# Side-chain swaps in a nanobody against an NTF2 family protein

The starting design is a nanobody modelled against a nuclear transport factor 2 (NTF2) family protein from Bacteroidota. Its CDR loops and part of its framework lie across a target helix and the neighbouring strands. All structures and effects on binding here come from computation, not experiment.

Target: MDKRAIAEAFSTGNFEPCLPYVTQETIWNTPGEQYLTGKGEIEAFCRTIAAYFASVTTDFRQLGVIEDDSGVAINGTAEFIRDGQLVSRASSCDVYRFDESNRIISIHSYCITERETPMSKKQPA

Starting design: QVQLQESGGGLVQAGGSLRLSCAASGSVYDDDLWTWYRQAPGKQREWVATMLSEDMISYASSVEGRFTLSRDNAKNTVYLQMNSLKPEDTAVYYCNLFSPSASYWGQGTQVTVSS

Predicted complex (target, then binder):
């Protein structure tokens, strides 16, 4: 996979194709939330999170991608639905750095949860 | 809306055991994620264990086989049983509850393991 494809898969929660590119030196930093290091920790956490996202409804929309020779940044939004109702919306930016062999050096995930405000947003009946 | 309170930390000799508790006040759902993190002085906060359900629990490799995460739904409480403690387990342990609507953190409890 190329750098952009790895980043897009990881940011959408499709972790399994990305795991061959994770090394013992890879960091995954979500400031204020978590800091994971190495393939073992990242794989274990990804397994739990993938099962979690399979159990809830998540509507992710990618807003943009910026890339250069060594990095990819992806921003987007996610809507979380429980019992048929929108319970929250998040804005995200995931920043990826890669080595020359397309191995992941670092993932920095910035996530801002926007509680739904009672405005024009509605859930289908 | 949810408040978390950790307890059960303290000083213990290497090879000893501690049980940490994290009690939630407020509404908790069966599919909310419970996570323990820890942070040693001068280091980044690191992941310890996550529970989706009693049948789906993941541990960091450094604690697997020694730590056990469990839940008492009647009390809205999770427990981290820490056995065979090592000096490198010394840290402030933080509880996190993640739901689709928000992420909640406790204030932390100190665990010190002496050699």
């Amino acid at each position: 996979m190329d750098k952009r494809a790895i980043a897009e898969a990881f940011s959408t929660g499709n972790f399994e194709p990305c795991l061959p590119y994770v090394t013992q030196e890879t960091i995954w930093n979500t400031p204020g939330e978590q800091y994971l290091t190495g393939k073992g920790e990242i794989e274990a956490f990804c397994r739990t999170i993938a099962a979690y996202f399979a159990s809830v409804t998540t509507d992710f929309r990618q807003l943009g991608v910026i890339e250069d020779d060594s990095g990819v940044a992806i921003n987007g939004t996610a809507e979380f639905i429980r019992d048929g109702q929108l319970v929250s919306r998040a804005s995200s930016c995931d920043v990826y750095r890669f080595d020359e062999s397309n191995r992941i050096i670092s993932i920095h995930s910035y996530c801002i949860t926007e509680r739904e405000t009672p405005m024009s947003k509605k859930q289908p009946a | 809306q949810v408040q978390l309170q950790e307890s059960g930390g303290g000083l213990v000799q290497a090879g000893g055991s501690l049980r940490l508790s994290c009690a939630a006040s407020g509404s908790v759902y069966d599919d909310d994620l419970w996570t323990w993190y820890r942070q040693a002085p001068g280091k980044q906060r690191e992941w310890v264990a996550t529970m989706l359900s009693e049948d789906m629990i993941s541990y960091a490799s450094s604690v697997e086989g020694r730590f056990t995460l469990s839940r008492d739904n009647a009390k809205n409480t999770v427990y981290l049983q820490m056995n065979s403690l090592k000096p490198e387990d010394t840290a402030v342990y933080y509880c996190n509850l993640f739901s689709p609507s928000a992420s909640y953190w406790g204030q932390g409890t100190q665990v010190t393991v002496s050699s």

Numbering is sequential along each chain and follows no antibody scheme. In CDR1, the binder's Y29, D31 and D32 gather around target R82, while L33 rests on target Y52. CDR2 lies along the helix at target A44, T48, A51 and Y52. In CDR3, P100 sits against target Y52, F80 and V87, and the framework covers target E33 to L36.

## S99->T

Binder S99, in CDR3, only grazes target Y52. What happens to binding when it becomes threonine?

Result: Binding is predicted to improve greatly, and this variant becomes the best design so far. T99 still only grazes Y52, but binder D31 now packs against target S55. Direct contacts explain little here; the branched side chain may steady the loop.

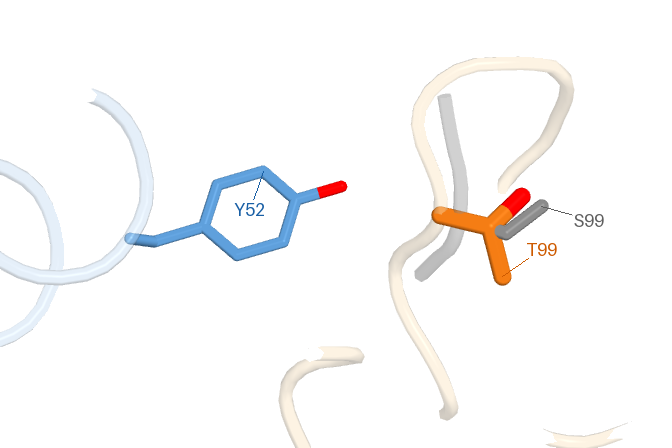
S99->T beside target Y52, with the old side chain in gray, the new one in orange and target residues in blue. Throughout, dashed lines are the polar contacts of just the one model drawn; some don't hold up in repeat predictions, and the text doesn't count them.

## D31->R

Binder D31, in CDR1, forms a salt bridge with target R82 and both packs against and hydrogen-bonds to target S55. Does arginine here make the nanobody bind better?

Result: No, it is predicted to bind worse, so D31 stays. R31 keeps only the packing on S55. The likely cost is losing both polar contacts while placing a positive charge near R82.

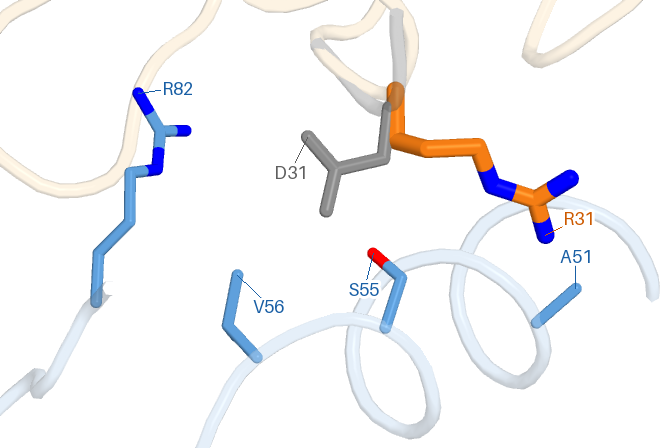
D31->R with target A51, S55, V56 and R82.

## D31->E/T99->S/S101->G

Binder D31 engages target S55 and R82. In CDR3, T99 brushes target Y52, and S101 brushes target V87, S88 and T113. Would these swaps together mature affinity?

Result: No, predicted affinity falls sharply, and the variant is dropped. E31 keeps the R82 salt bridge but loses S55. S99 hydrogen-bonds to R82, and the G101 backbone to S88 and T113. Elsewhere, binder S103 loses its hydrogen bond to target E33. Undoing the helpful S99->T plausibly contributes, though the three effects cannot be separated.

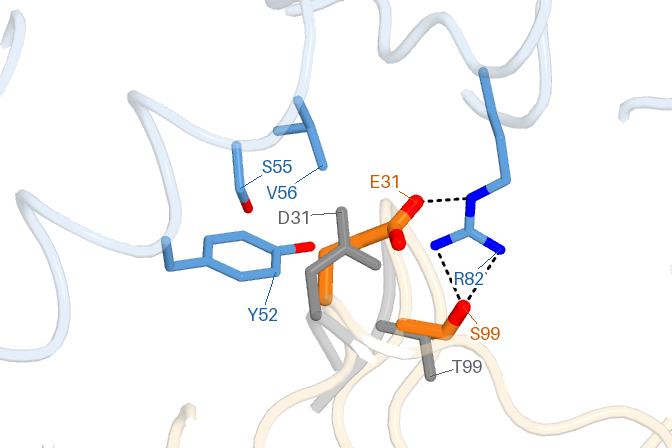
D31->E and T99->S with target Y52, S55, V56 and R82.

## M56->N

Binder M56, in CDR2, packs against A51 on the target helix. How does binding respond to asparagine?

Result: Binding probably deteriorates, so M56 is kept. N56 makes only glancing contact with target T48 and A51. A shorter, polar side chain seems to cover this patch less well than flexible, nonpolar methionine.

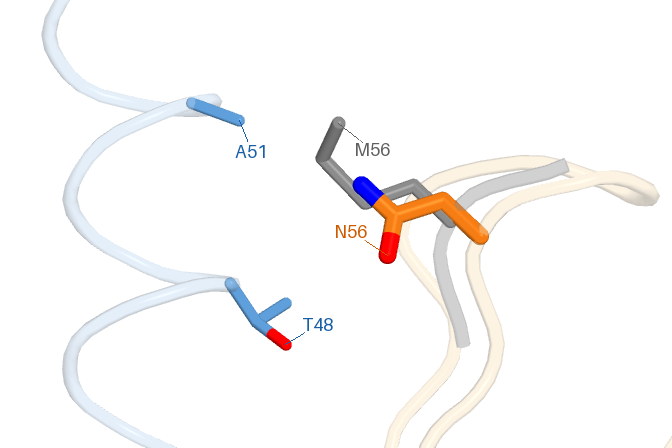
M56->N with target T48 and A51.

## Y29->E

Binder Y29, in CDR1, lies against target R82. Does glutamate give tighter binding?

Result: No, predicted binding is far worse, and Y29 stays. The variant has no reliable modelled pose, so its contacts are unknown. An aromatic ring against arginine may offer something that another negative charge, close to binder D31 and D32, cannot replace.

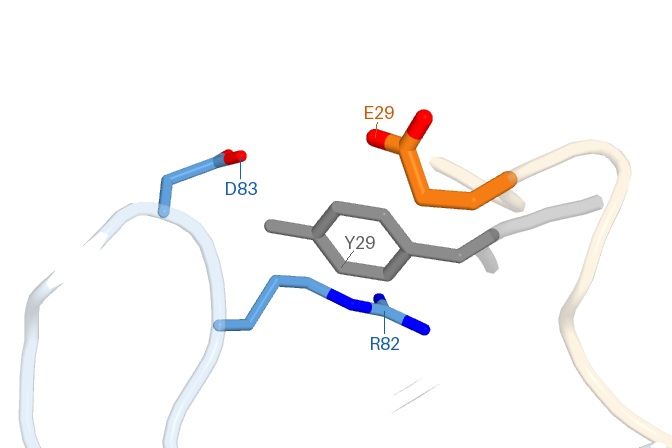
Y29->E with target R82 and D83.

## D31->S/Y59->F/S101->G

Binder D31 contacts target S55 and R82, Y59 in CDR2 has no lasting target contact, and S101 skims target V87, S88 and T113. Is this combination affinity-maturing?

Result: No, it is expected to erode affinity and is set aside. S31 hydrogen-bonds to R82, without the salt bridge or the S55 contacts. F59 stays clear of the target, and the G101 backbone bonds to T113. Binder S58 also loses its hydrogen bond to the backbone of target A44. These losses may outweigh the gains, but no single swap can be blamed.

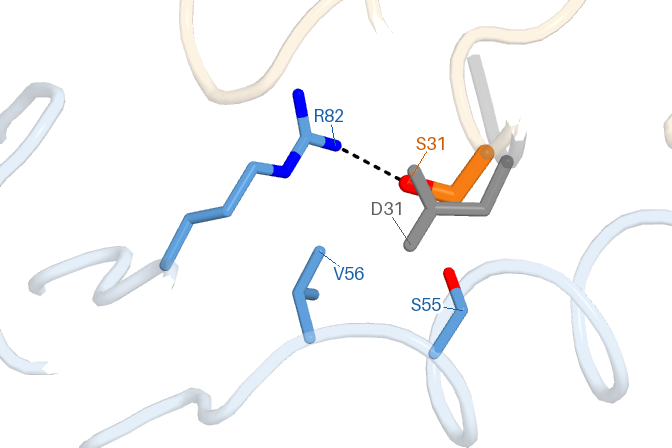
D31->S with target S55, V56 and R82.

## D31->Q

Binder D31 links target S55 and R82. What happens to binding with neutral glutamine in its place?

Result: Binding probably weakens, and D31 is retained. Q31 packs on S55 but has neither the hydrogen bond nor the salt bridge. A new hydrogen bond from binder R45 to the backbone of target G32 apparently fails to compensate. Since glutamine also loses ground, charge repulsion need not be the whole story for arginine.

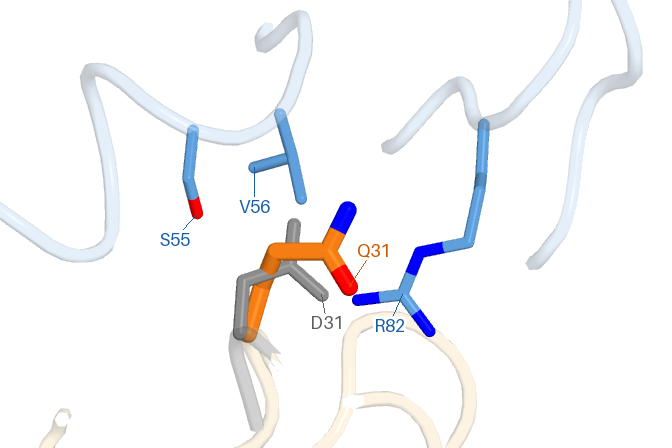
D31->Q with target S55, V56 and R82.

## L33->F

Binder L33, in CDR1, nestles against I49 and Y52 on the target helix. Does phenylalanine bind better there?

Result: No, the prediction is far worse, with no dependable pose, so L33 stays. Both side chains are hydrophobic, which suggests that shape matters: a broad, rigid ring may not fit where leucine does.

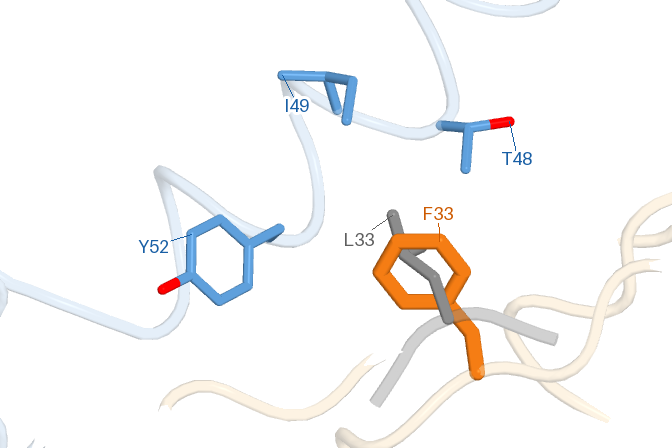
L33->F with target T48, I49 and Y52.

## D31->R/L52->A/F98->L

Binder D31 contacts target S55 and R82. L52 in CDR2 packs on target A51 and Y52, and F98 in CDR3 also packs on Y52. Would this trio mature affinity?

Result: Yes, predicted affinity rises, and all three swaps enter the best design so far. R31 touches only S55, A52 packs on target T48, and L98 remains on Y52. The backbone of binder T99 gains a hydrogen bond to Y52. Smaller side chains may let the loops settle better around that tyrosine. D31->R alone was unfavourable, so the gain presumably comes from one or both of the other swaps, or from the combination.

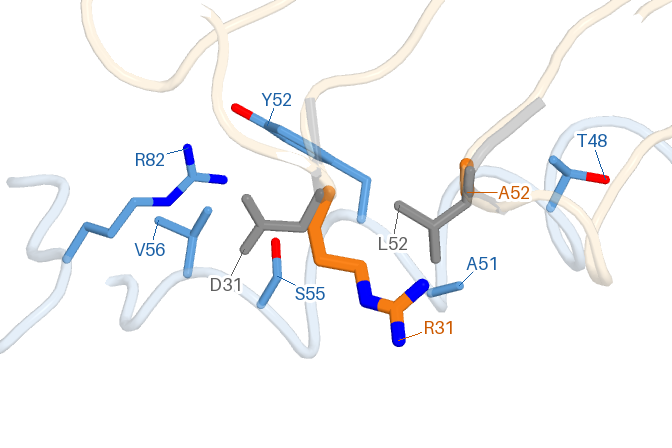
D31->R and L52->A with target T48, A51, Y52, S55, V56 and R82.

## P100->V

Binder P100, in CDR3, now packs against target Y52, V56, R82 and V87, and its backbone hydrogen-bonds to target S88. What does valine do to binding?

Result: Binding probably deteriorates a great deal, so P100 is kept. V100 makes backbone hydrogen bonds to Y52 and S88 and packs on V56 and V87, but no longer on Y52 or R82. Binder W105 also loses a hydrogen bond to target E33. Proline's ring likely both fills this site and holds the loop in shape.

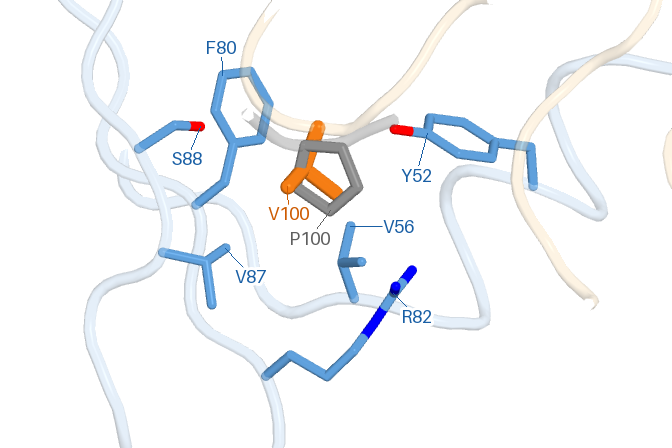
P100->V with target Y52, V56, F80, R82, V87 and S88.

## A52->D/P100->F/S103->K

Binder A52 rests on target T48, P100 sits among target Y52, V56, R82 and V87, and S103 in CDR3 hydrogen-bonds to target E33. Do these swaps strengthen binding?

Result: No, the variant is predicted to bind far worse, lacks a reliable pose and is dropped. Lysine could in principle pair with E33, but burying aspartate against the helix or replacing proline with a bulky ring could each be costly. Their separate effects are unknown.

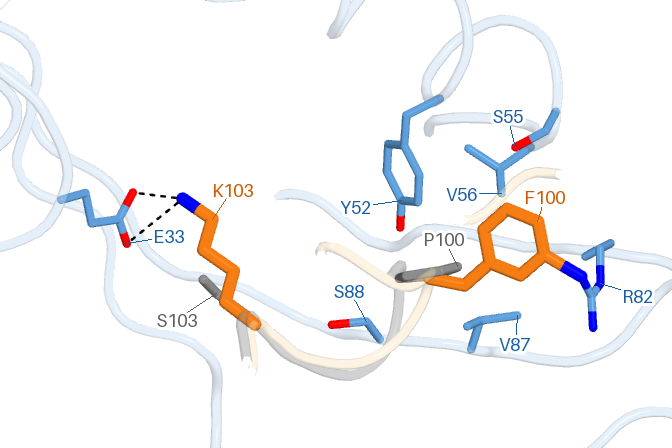
P100->F and S103->K with target E33, Y52, V56, R82 and V87.

## L33->G

Binder L33 packs against target I49 and Y52. Would glycine count as an affinity-maturing swap?

Result: No, computed affinity drops steeply and no trustworthy pose emerges, so L33 remains. Removing the side chain probably leaves a hydrophobic gap and loosens CDR1. Alongside phenylalanine, this suggests a site that needs filling to the right size.

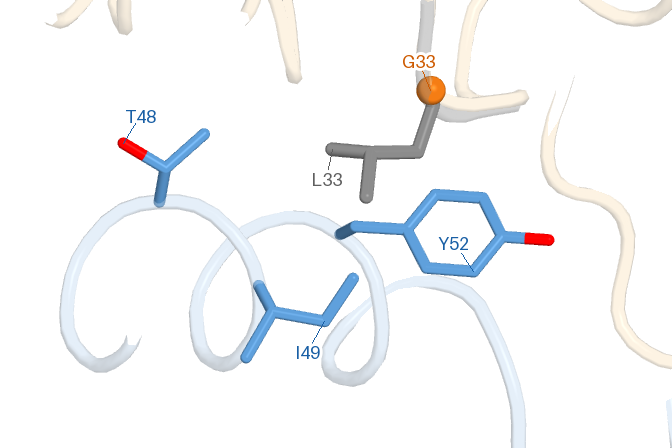
L33->G with target T48, I49 and Y52.

## D32->Y

Binder D32, in CDR1, forms a salt bridge with target R82. What happens to binding when it becomes tyrosine?

Result: Binding probably suffers badly, and D32 is kept. The model settles on no convincing pose. With arginine at binder position 31, D32 supplies the only salt bridge to R82, so losing its charge is a likely cause, perhaps compounded by tyrosine's bulk.

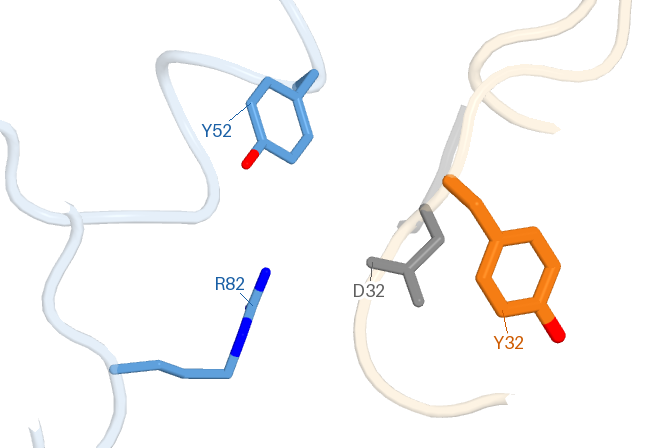
D32->Y with target Y52 and R82.

## M51->L/M56->Y/S101->T

Binder M51, in CDR2, lightly touches target T48, M56 packs on target A51, and S101 skims target V87, S88 and T113. Does this set improve binding?

Result: No, predicted binding is much weaker, and none of the swaps is kept. Without a reliable pose, contacts cannot explain the loss. Tyrosine might crowd the helix, or either branched replacement might disturb its loop.

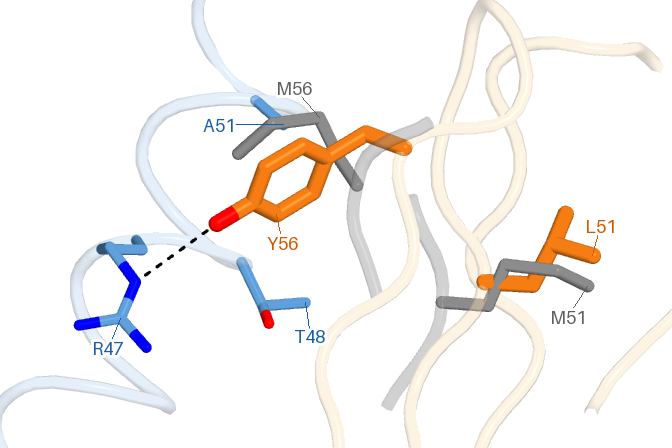
M51->L and M56->Y with target R47, T48 and A51.

## L98->V

Binder L98, in CDR3, packs against target Y52. Would valine mature affinity?

Result: No, predicted affinity stays about flat, and the best design so far keeps L98. V98 still packs on Y52, and binder A52 gains contact with target A51. Either aliphatic side chain seems sufficient here.

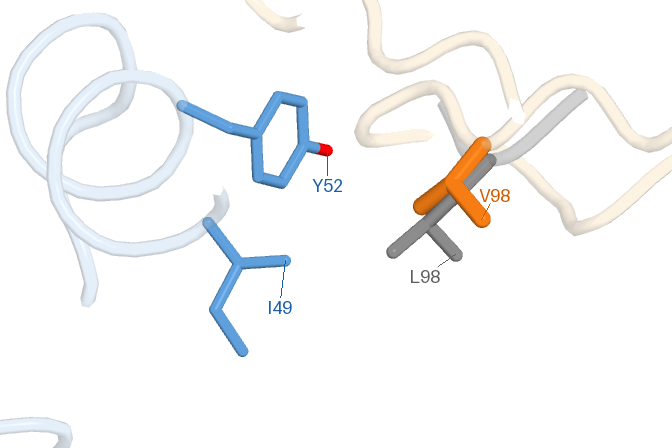
L98->V with target I49 and Y52.

## A102->G

Binder A102, in CDR3, makes no steady contact with the target. What happens to binding with glycine there?

Result: Binding probably improves, and this variant becomes the best design so far. G102 has no steady contact either, so the contacts do not explain the gain. Glycine may permit a backbone turn that suits the rest of CDR3.

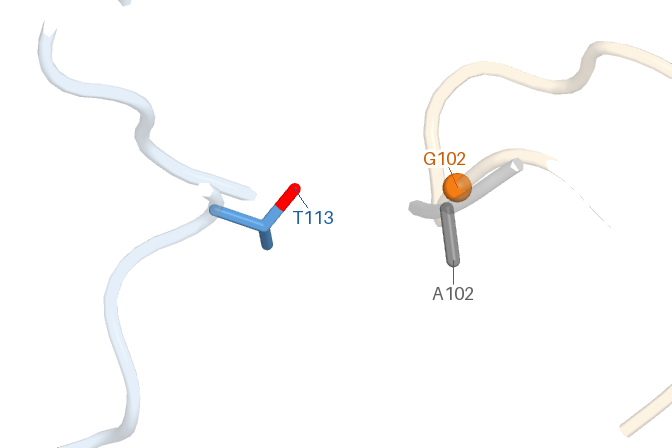
A102->G with target T113.

## L33->Y

Binder L33 sits against target I49 and Y52. Does tyrosine make the nanobody bind better?

Result: No, it is predicted to bind far worse, with no credible pose, and L33 stays. As with phenylalanine, the ring is probably too bulky, and its hydroxyl may be hard to accommodate.

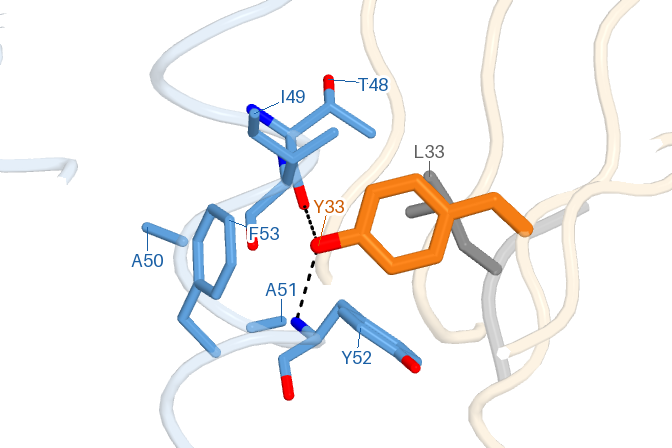
L33->Y with target T48, I49, A51, Y52 and F53.

## The final design

The best design overall carries D31->R/L52->A/F98->L/S99->T/A102->G. It is predicted to bind far better than the starting design, and its interface is modelled with confidence.

Final design: QVQLQESGGGLVQAGGSLRLSCAASGSVYDRDLWTWYRQAPGKQREWVATMASEDMISYASSVEGRFTLSRDNAKNTVYLQMNSLKPEDTAVYYCNLLTPSGSYWGQGTQVTVSS

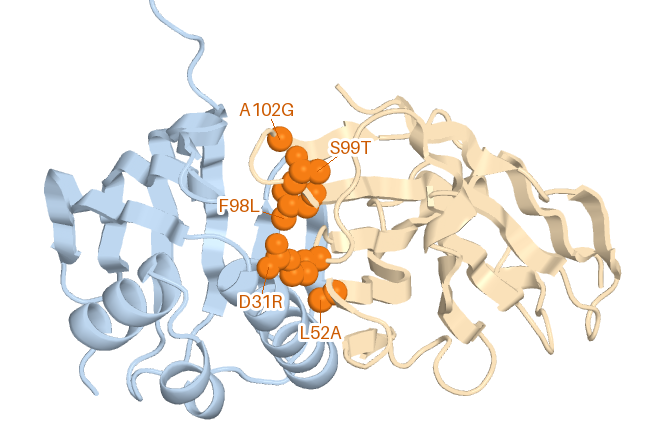
The whole final complex, with the target in pale blue, the binder in pale orange and the side chains that differ from the start as orange spheres.

## What this target wants from a binder

The predictions favour a close, mostly nonpolar fit around target Y52. That means leucine at binder position 33, proline at 100, and leucine or valine at 98. Threonine at 99 and glycine at 102 are also favoured, perhaps through loop shape.

At target R82, they favour the binder's aromatic Y29 and acidic D32. Aspartate at 31 beats arginine or glutamine in single swaps, although the final design does without it.

Along the helix, binder T50, A52, M56 and S58 meet target T48. Methionine is preferred to asparagine at 56, while alanine at 52 has support only as part of a combination. Binder Y37, Q44, W47, S103 and W105 cover the strand from target E33 to L36, but none is tested alone.

The predictions argue against aromatic rings or glycine at binder position 33, and against giving up P100, the ring of Y29 or the charge of D32. They also give reason to doubt a swap whose only appeal is an extra hydrogen bond, since several variants gain one and still lose predicted affinity.